The target is the PDZ domain of human Ligand of Numb protein X 2.

Target sequence: HITVKKEPHESLGMTVAGGRGSKSGELPIFVTSVPPHGCLARDGRIKRGDVLLNINGIDLTNLSHSEAVAMLKASAASPAVALKALE

Starting binder sequence: PSEAERLYALVERDPEAGIDAFFDVMERRAEEIRAEAGGEDDFDRRFAEMAEPFLPVRALYWRMRQ

Backbone model:
Amino acid sequence: HITVKKEPHESLGMTVAGGRGSKSGELPIFVTSVPPHGCLARDGRIKRGDVLLNINGIDLTNLSHSEAVAMLKASAASPAVALKALE
Amino acid sequence: PSEAERLYALVERDPEAGIDAFFDVMERRAEEIRAEAGGEDDFDRRFAEMAEPFLPVRALYWRMRQ
């Protein structure tokens, strides 16, 4: 688990892909990029390819892509973001 | 062959090179889509649609690590 501090309403600064219900099958939510100007890039612990399991207590492991993106955006409204991820 | 098909074959042949190339393509396509999208919701939708044919490449890499 990691906790990243950020400005309120600052975006997380990452893109994700995957999710339940894709035409390609059942995939976890995983990070596709971490742009250099965002809070996750400043923190440095989240890398492209990491699988995201949980954000601020919200389980991401059974969500569609759109559901997961909505949860990520809602959590980004907080000044602190707690993530659980796998390499 | 499509770019997704080329990446899939590369993962079969050289998994580490293939997965690095996969993410390089994802980052390039994200930047291209960002330049065209009319906001975050439009970006998210376009990126998800673009990524869909590439997802078997990522899935193959995970299977090969098992």
């Amino acid at each position: 688990h990691i906790t990243v501090k950020k400005e309120p309403h600052e975006s997380l600064g990452m893109t994700v892909a995957g999710g339940r219900g894709s035409k390609s099958g059942e995939l976890p939510i995983f990070v596709t990029s971490v742009p250099p100007h965002g809070c996750l890039a400043r923190d440095g612990r989240i890398k492209r390819g990491d699988v995201l399991l949980n954000i601020n207590g919200i389980d991401l492991t059974n969500l569609s892509h759109s559901e997961a993106v909505a949860m990520l955006k809602a959590s980004a409204a907080s000044p602190a973001v707690a993530l659980k991820a796998l390499e | 062959p499509s770019e997704a098909e080329r990446l899939y074959a590369l993962v079969e042949r050289d998994p580490e090179a293939g997965i690095d190339a996969f993410f390089d393509v994802m980052e390039r396509r994200a930047e291209e889509i960002r330049a065209e999208a009319g906001g975050e919701d439009d970006f998210d939708r376009r990126f998800a649609e673009m990524a869909e044919p590439f997802l078997p490449v990522r899935a193959l890499y995970w299977r090969m690590r098992q």

Every structure and every effect on binding described here is a computer prediction, not a measurement.

The first mutant combines Phe54Tyr and Arg58Tyr in the binder's third helix, and predicted binding is about unchanged. Position 54 makes no lasting target contact with either ring. Tyr58 does what the arginine did, resting against the target's Phe30 and hydrogen bonding to its Gly49 backbone. The starting design remains the current lead.

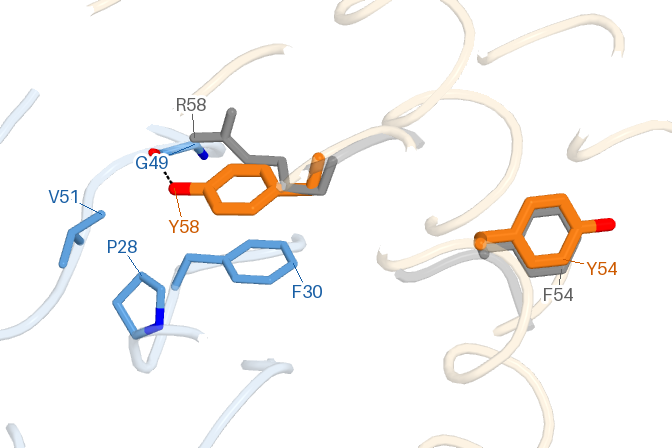
Arg58Tyr and Phe54Tyr are shown with old side chains in gray, new ones in orange, and target residues Pro28, Phe30, Gly49 and Val51 in blue. Here and below, any dashes link polar atoms that lie close in one sampled model; only those that persist from model to model count as bonds in the text.

Compared with the current lead, the binder carrying Asp20Glu and Pro53Asp shows little change in predicted affinity. Glu20, in the second helix, forms a salt bridge with target Arg48, which the shorter aspartate only grazed. Asp53, in the third, pairs with target Lys23. However, binder Glu52 loses its hydrogen bonds to target Ser24, perhaps offsetting the new charge pairs. Neither replacement is kept.

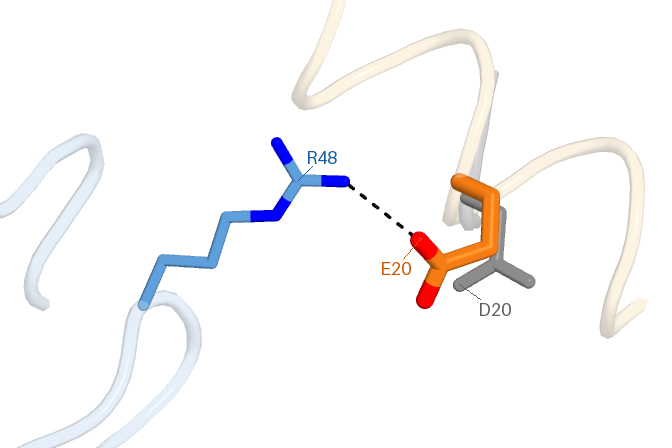
Asp20Glu is shown with target Arg48.

Gly38Glu and Pro56Glu, placed in the current lead, seem inconsequential for modelled binding. Position 38 lies in a binder loop and has no stable target contact before or after. In the third helix, Glu56 leans on target Ser24 as the proline did. Neither new charge finds a salt bridge, and the lead stands.

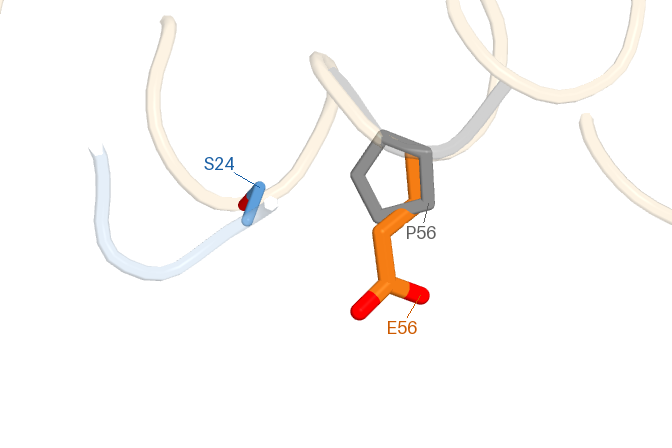
Pro56Glu is shown with target Ser24.

Binding after Phe47Tyr and Glu52Asp, both in the third helix, is predicted to improve. Where Phe47 rested against target Thr32, Tyr47 hydrogen bonds to it and lies against target Thr15. A ring bearing a hydroxyl plausibly suits these partly polar strand residues. The shorter Asp52 keeps hydrogen bonds to the target's Ser22 and Ser24 but gives up those to that loop's backbone, along with contact with its Lys23. Neither replacement is tested alone, and both enter the current lead.

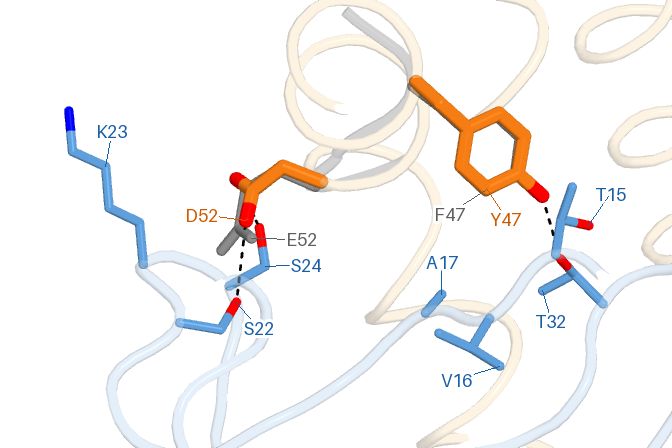
Phe47Tyr and Glu52Asp are shown with target residues including Thr15, Ser22, Lys23, Ser24 and Thr32.

Against this new lead, the mutant carrying Phe22Tyr and Pro53Asp shows about the same computed affinity. Tyr22, in the second helix, meets target Phe30 as phenylalanine did, and its hydroxyl finds no partner on the target. Binder Asp53 and Asp52 both form salt bridges with target Lys23, while some contacts with target Ser24 and Val51 disappear. The pair is set aside.

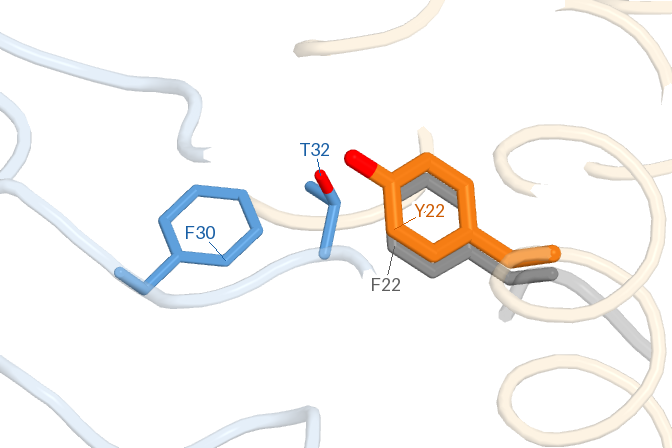
Phe22Tyr is shown with target Phe30 and Thr32.

The third-helix replacements Ala48Gly and Arg58Tyr appear unfavorable to predicted binding. Position 48 only brushes target His65 either way. Tyr58 retains the contacts with target Phe30 and Gly49 but loses Leu27, and binder Trp62 parts from target Pro28 and Val51. The lost nonpolar contact may matter, as may glycine's tendency to loosen a helix. Neither replacement is carried forward.

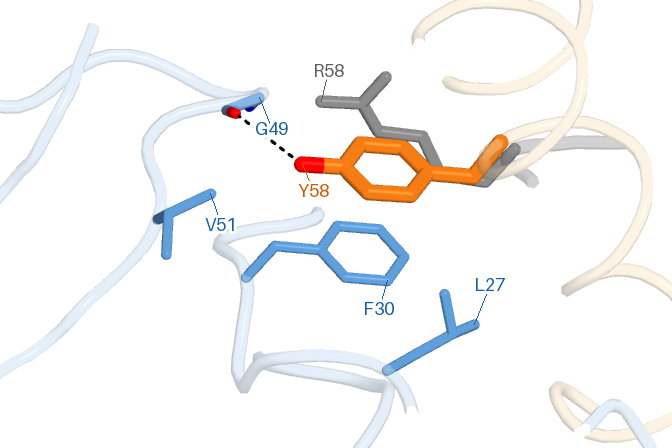
Arg58Tyr is shown with target Leu27, Phe30, Gly49 and Val51.

After Pro56Glu and Arg58Tyr, binding is expected to be reduced. Glu56 adds hydrogen bonds to target Ser24, which proline simply rested against. Tyr58 gains contact with target Pro28 but lacks arginine's hydrogen bond to the target's Gly49 backbone, and binder Leu55 comes away from target Phe30. The new bonds apparently do not make up the difference, and the lead is retained.

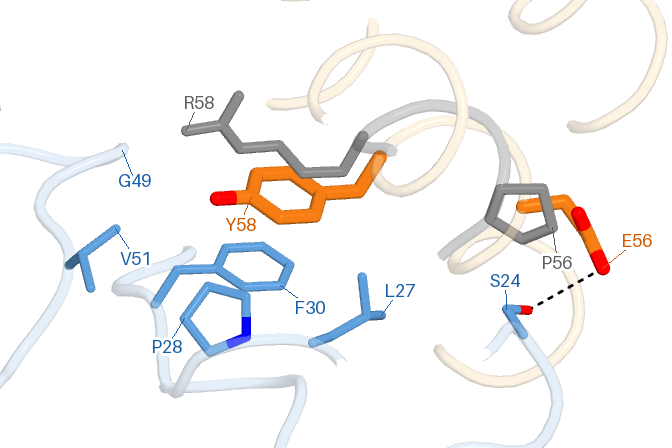
Pro56Glu and Arg58Tyr are shown with target residues including Ser24, Pro28, Phe30 and Gly49.

Relative to the current lead, the binder carrying Phe22Trp and Phe23Gln shows a large loss of predicted affinity. Both second-helix phenylalanines lay against target Phe30, and Phe23 also touched the target's Thr32, Arg48 and Gly49. The mutant cannot be placed reliably on the target, so its contacts are unknown. Polar glutamine may fail to cover that surface, or bulky tryptophan may not fit. Both are discarded.

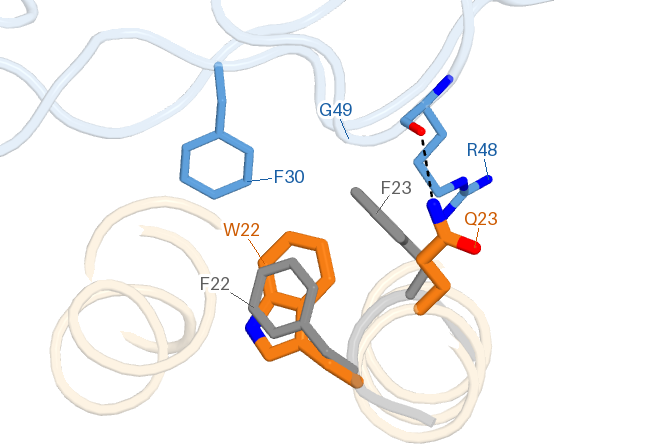
Phe22Trp and Phe23Gln are shown with target Phe30, Arg48 and Gly49, with the old binder overlaid on the new pose.

Introducing Asp52Glu and Pro56Glu seems to make little difference to modelled binding. The restored Glu52 hydrogen bonds to the backbone of target Lys23 and Ser24 instead of the serine side chains, while Glu56 only skims that Ser24. This loop appears to accept either acid at binder position 52. That hints that Tyr47 drove the earlier gain, though Pro56Glu clouds the comparison. The lead keeps Asp52 and Pro56.

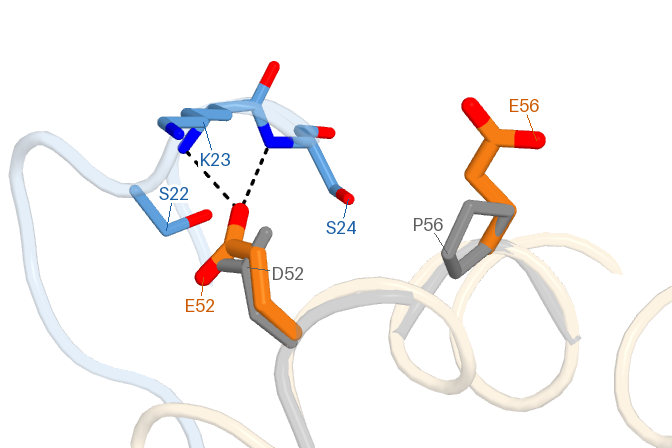
Asp52Glu and Pro56Glu are shown with target Ser22, Lys23 and Ser24.

With Arg58Tyr alone, predicted binding is reduced. The ring touches the target's Leu27, Pro28 and Phe30, but the hydrogen bond to its Gly49 is gone, as is the one from the binder's Asp52 backbone to target Ser24. The Gly49 bond cannot be the whole explanation, since the Ala48Gly double mutant keeps it and still falls behind. Tyrosine is itself a liability in this background, and Arg58 stays.

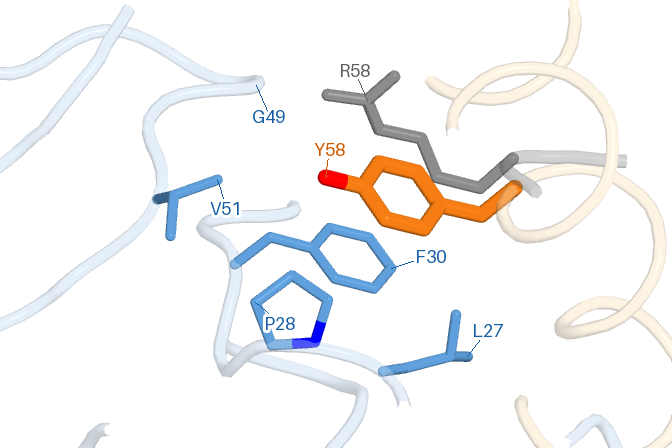
Arg58Tyr is shown with target Leu27, Pro28, Phe30, Gly49 and Val51.

Compared with the current lead, the mutant carrying Arg58Tyr and Trp62Arg shows a slight gain in predicted affinity. Tyr58 makes the same contacts as it does alone. One helical turn along, Trp62 touched target Leu27, Pro28 and Val51, whereas Arg62 touches only Pro28. Since only Trp62Arg separates this mutant from the previous one, it accounts for the recovery. Perhaps a flexible arginine lets Tyr58 sit more comfortably than a second large ring does, though the contacts do not establish this. Both replacements join the current lead.

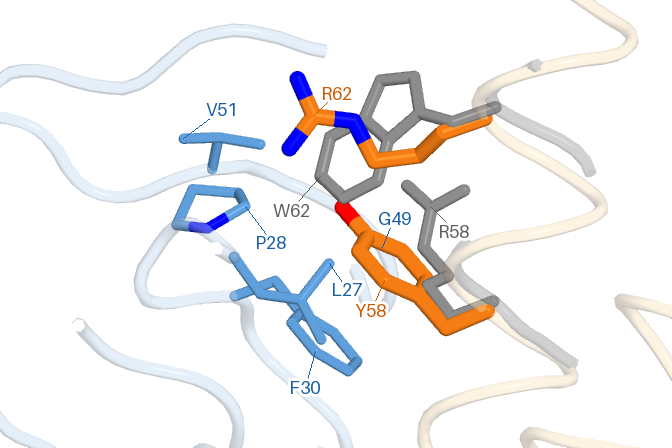
Arg58Tyr and Trp62Arg are shown with target Leu27, Pro28, Phe30, Gly49 and Val51.

Glu27Asp, placed in the lead's second helix, is favorable to computed binding. Glutamate lay against target Ser33 and formed a salt bridge with target Arg48. Aspartate, one carbon shorter, trades these for a hydrogen bond to Ser33. Elsewhere, binder Ala48 settles against target His65 and binder Asp52 gains hydrogen bonds to the target's serine loop, while binder Phe23 and Met26 lose some packing. The shorter acid may let the whole binder seat better, and it is carried forward.

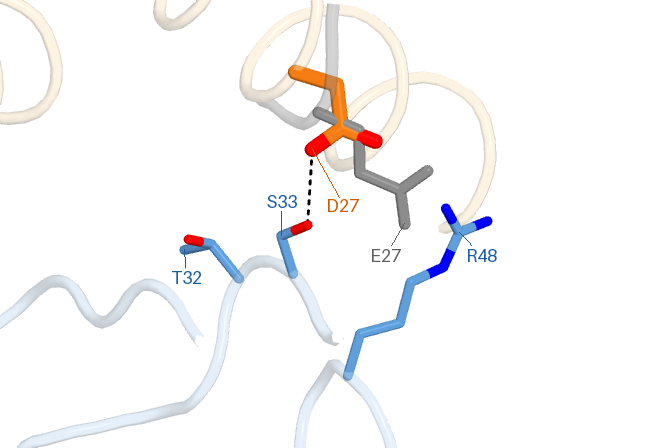
Glu27Asp is shown with target Thr32, Ser33 and Arg48.

Binding after Tyr58Ile is predicted to weaken. In the current lead, Tyr58 spans target Leu27, Phe30 and Gly49 and hydrogen bonds to the Gly49 backbone. Isoleucine keeps only Phe30, probably because it is shorter and has no hydroxyl. Binder Asp20 and Asp24 also lose their salt bridges to target Arg48, and binder Phe22 leaves target Phe30. Tyr58 is retained.

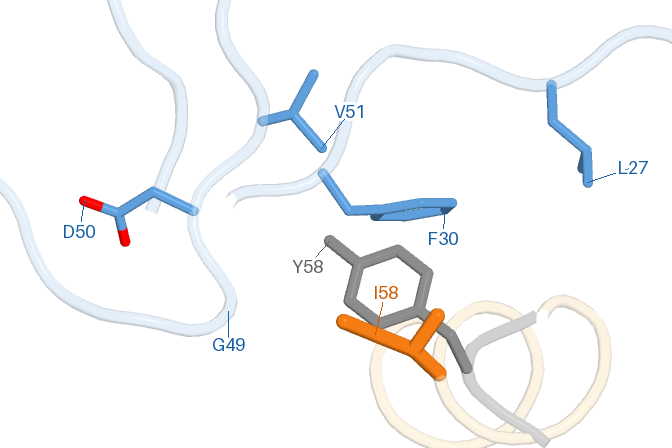
Tyr58Ile is shown with target Leu27, Phe30, Gly49, Asp50 and Val51.

Against the current lead, the binder carrying Pro56Arg and Tyr58Ile shows a large drop in predicted affinity. The losses seen with Ile58 recur, and Arg56 gives up proline's contact with target Ser24 without finding a stable partner. The fall is steeper than with Tyr58Ile alone, so Pro56Arg appears to add harm here, possibly through that lost contact. Neither replacement is kept.

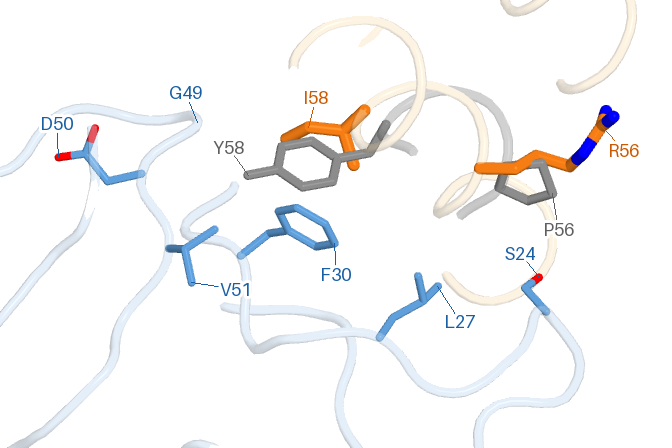
Pro56Arg and Tyr58Ile are shown with target residues including Ser24, Leu27, Phe30 and Gly49.

The best design overall carries Glu27Asp, Phe47Tyr, Glu52Asp, Arg58Tyr and Trp62Arg. Its interface is modelled with confidence, and it is predicted to bind far better than the starting design.

Final binder sequence: PSEAERLYALVERDPEAGIDAFFDVMDRRAEEIRAEAGGEDDFDRRYAEMADPFLPVYALYRRMRQ

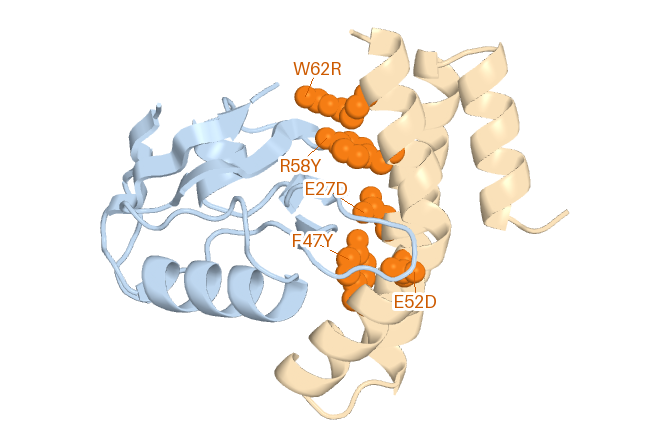
The final complex is shown with the target in pale blue, the binder in pale orange, and side chains that differ from the start as orange spheres.

The predictions favor a binder that covers the target's Leu27, Phe30, Thr32 and Gly49 with aromatic and nonpolar side chains, here Phe22, Phe23, Leu55 and Tyr58. Position 58 does best with a large side chain able to hydrogen bond, and tyrosine pays off there only alongside Arg62. Around this core, they favor hydrogen bonding partners for the target's hydroxyls: a short acid at binder position 27 for Ser33, tyrosine at 47 for Thr32, and either acid at 52 for the loop from Ser22 to Ser24. In the final model, binder Asp20 and Asp24 also pair with target Arg48, and binder Glu40 and Asp44 with target Lys73.

The predictions disfavor Phe22Trp combined with Phe23Gln, isoleucine at 58, and especially that isoleucine together with arginine at 56. Mutants that add a salt bridge from binder Asp53 bring no net predicted gain, so a new contact is best judged together with whatever is lost around it.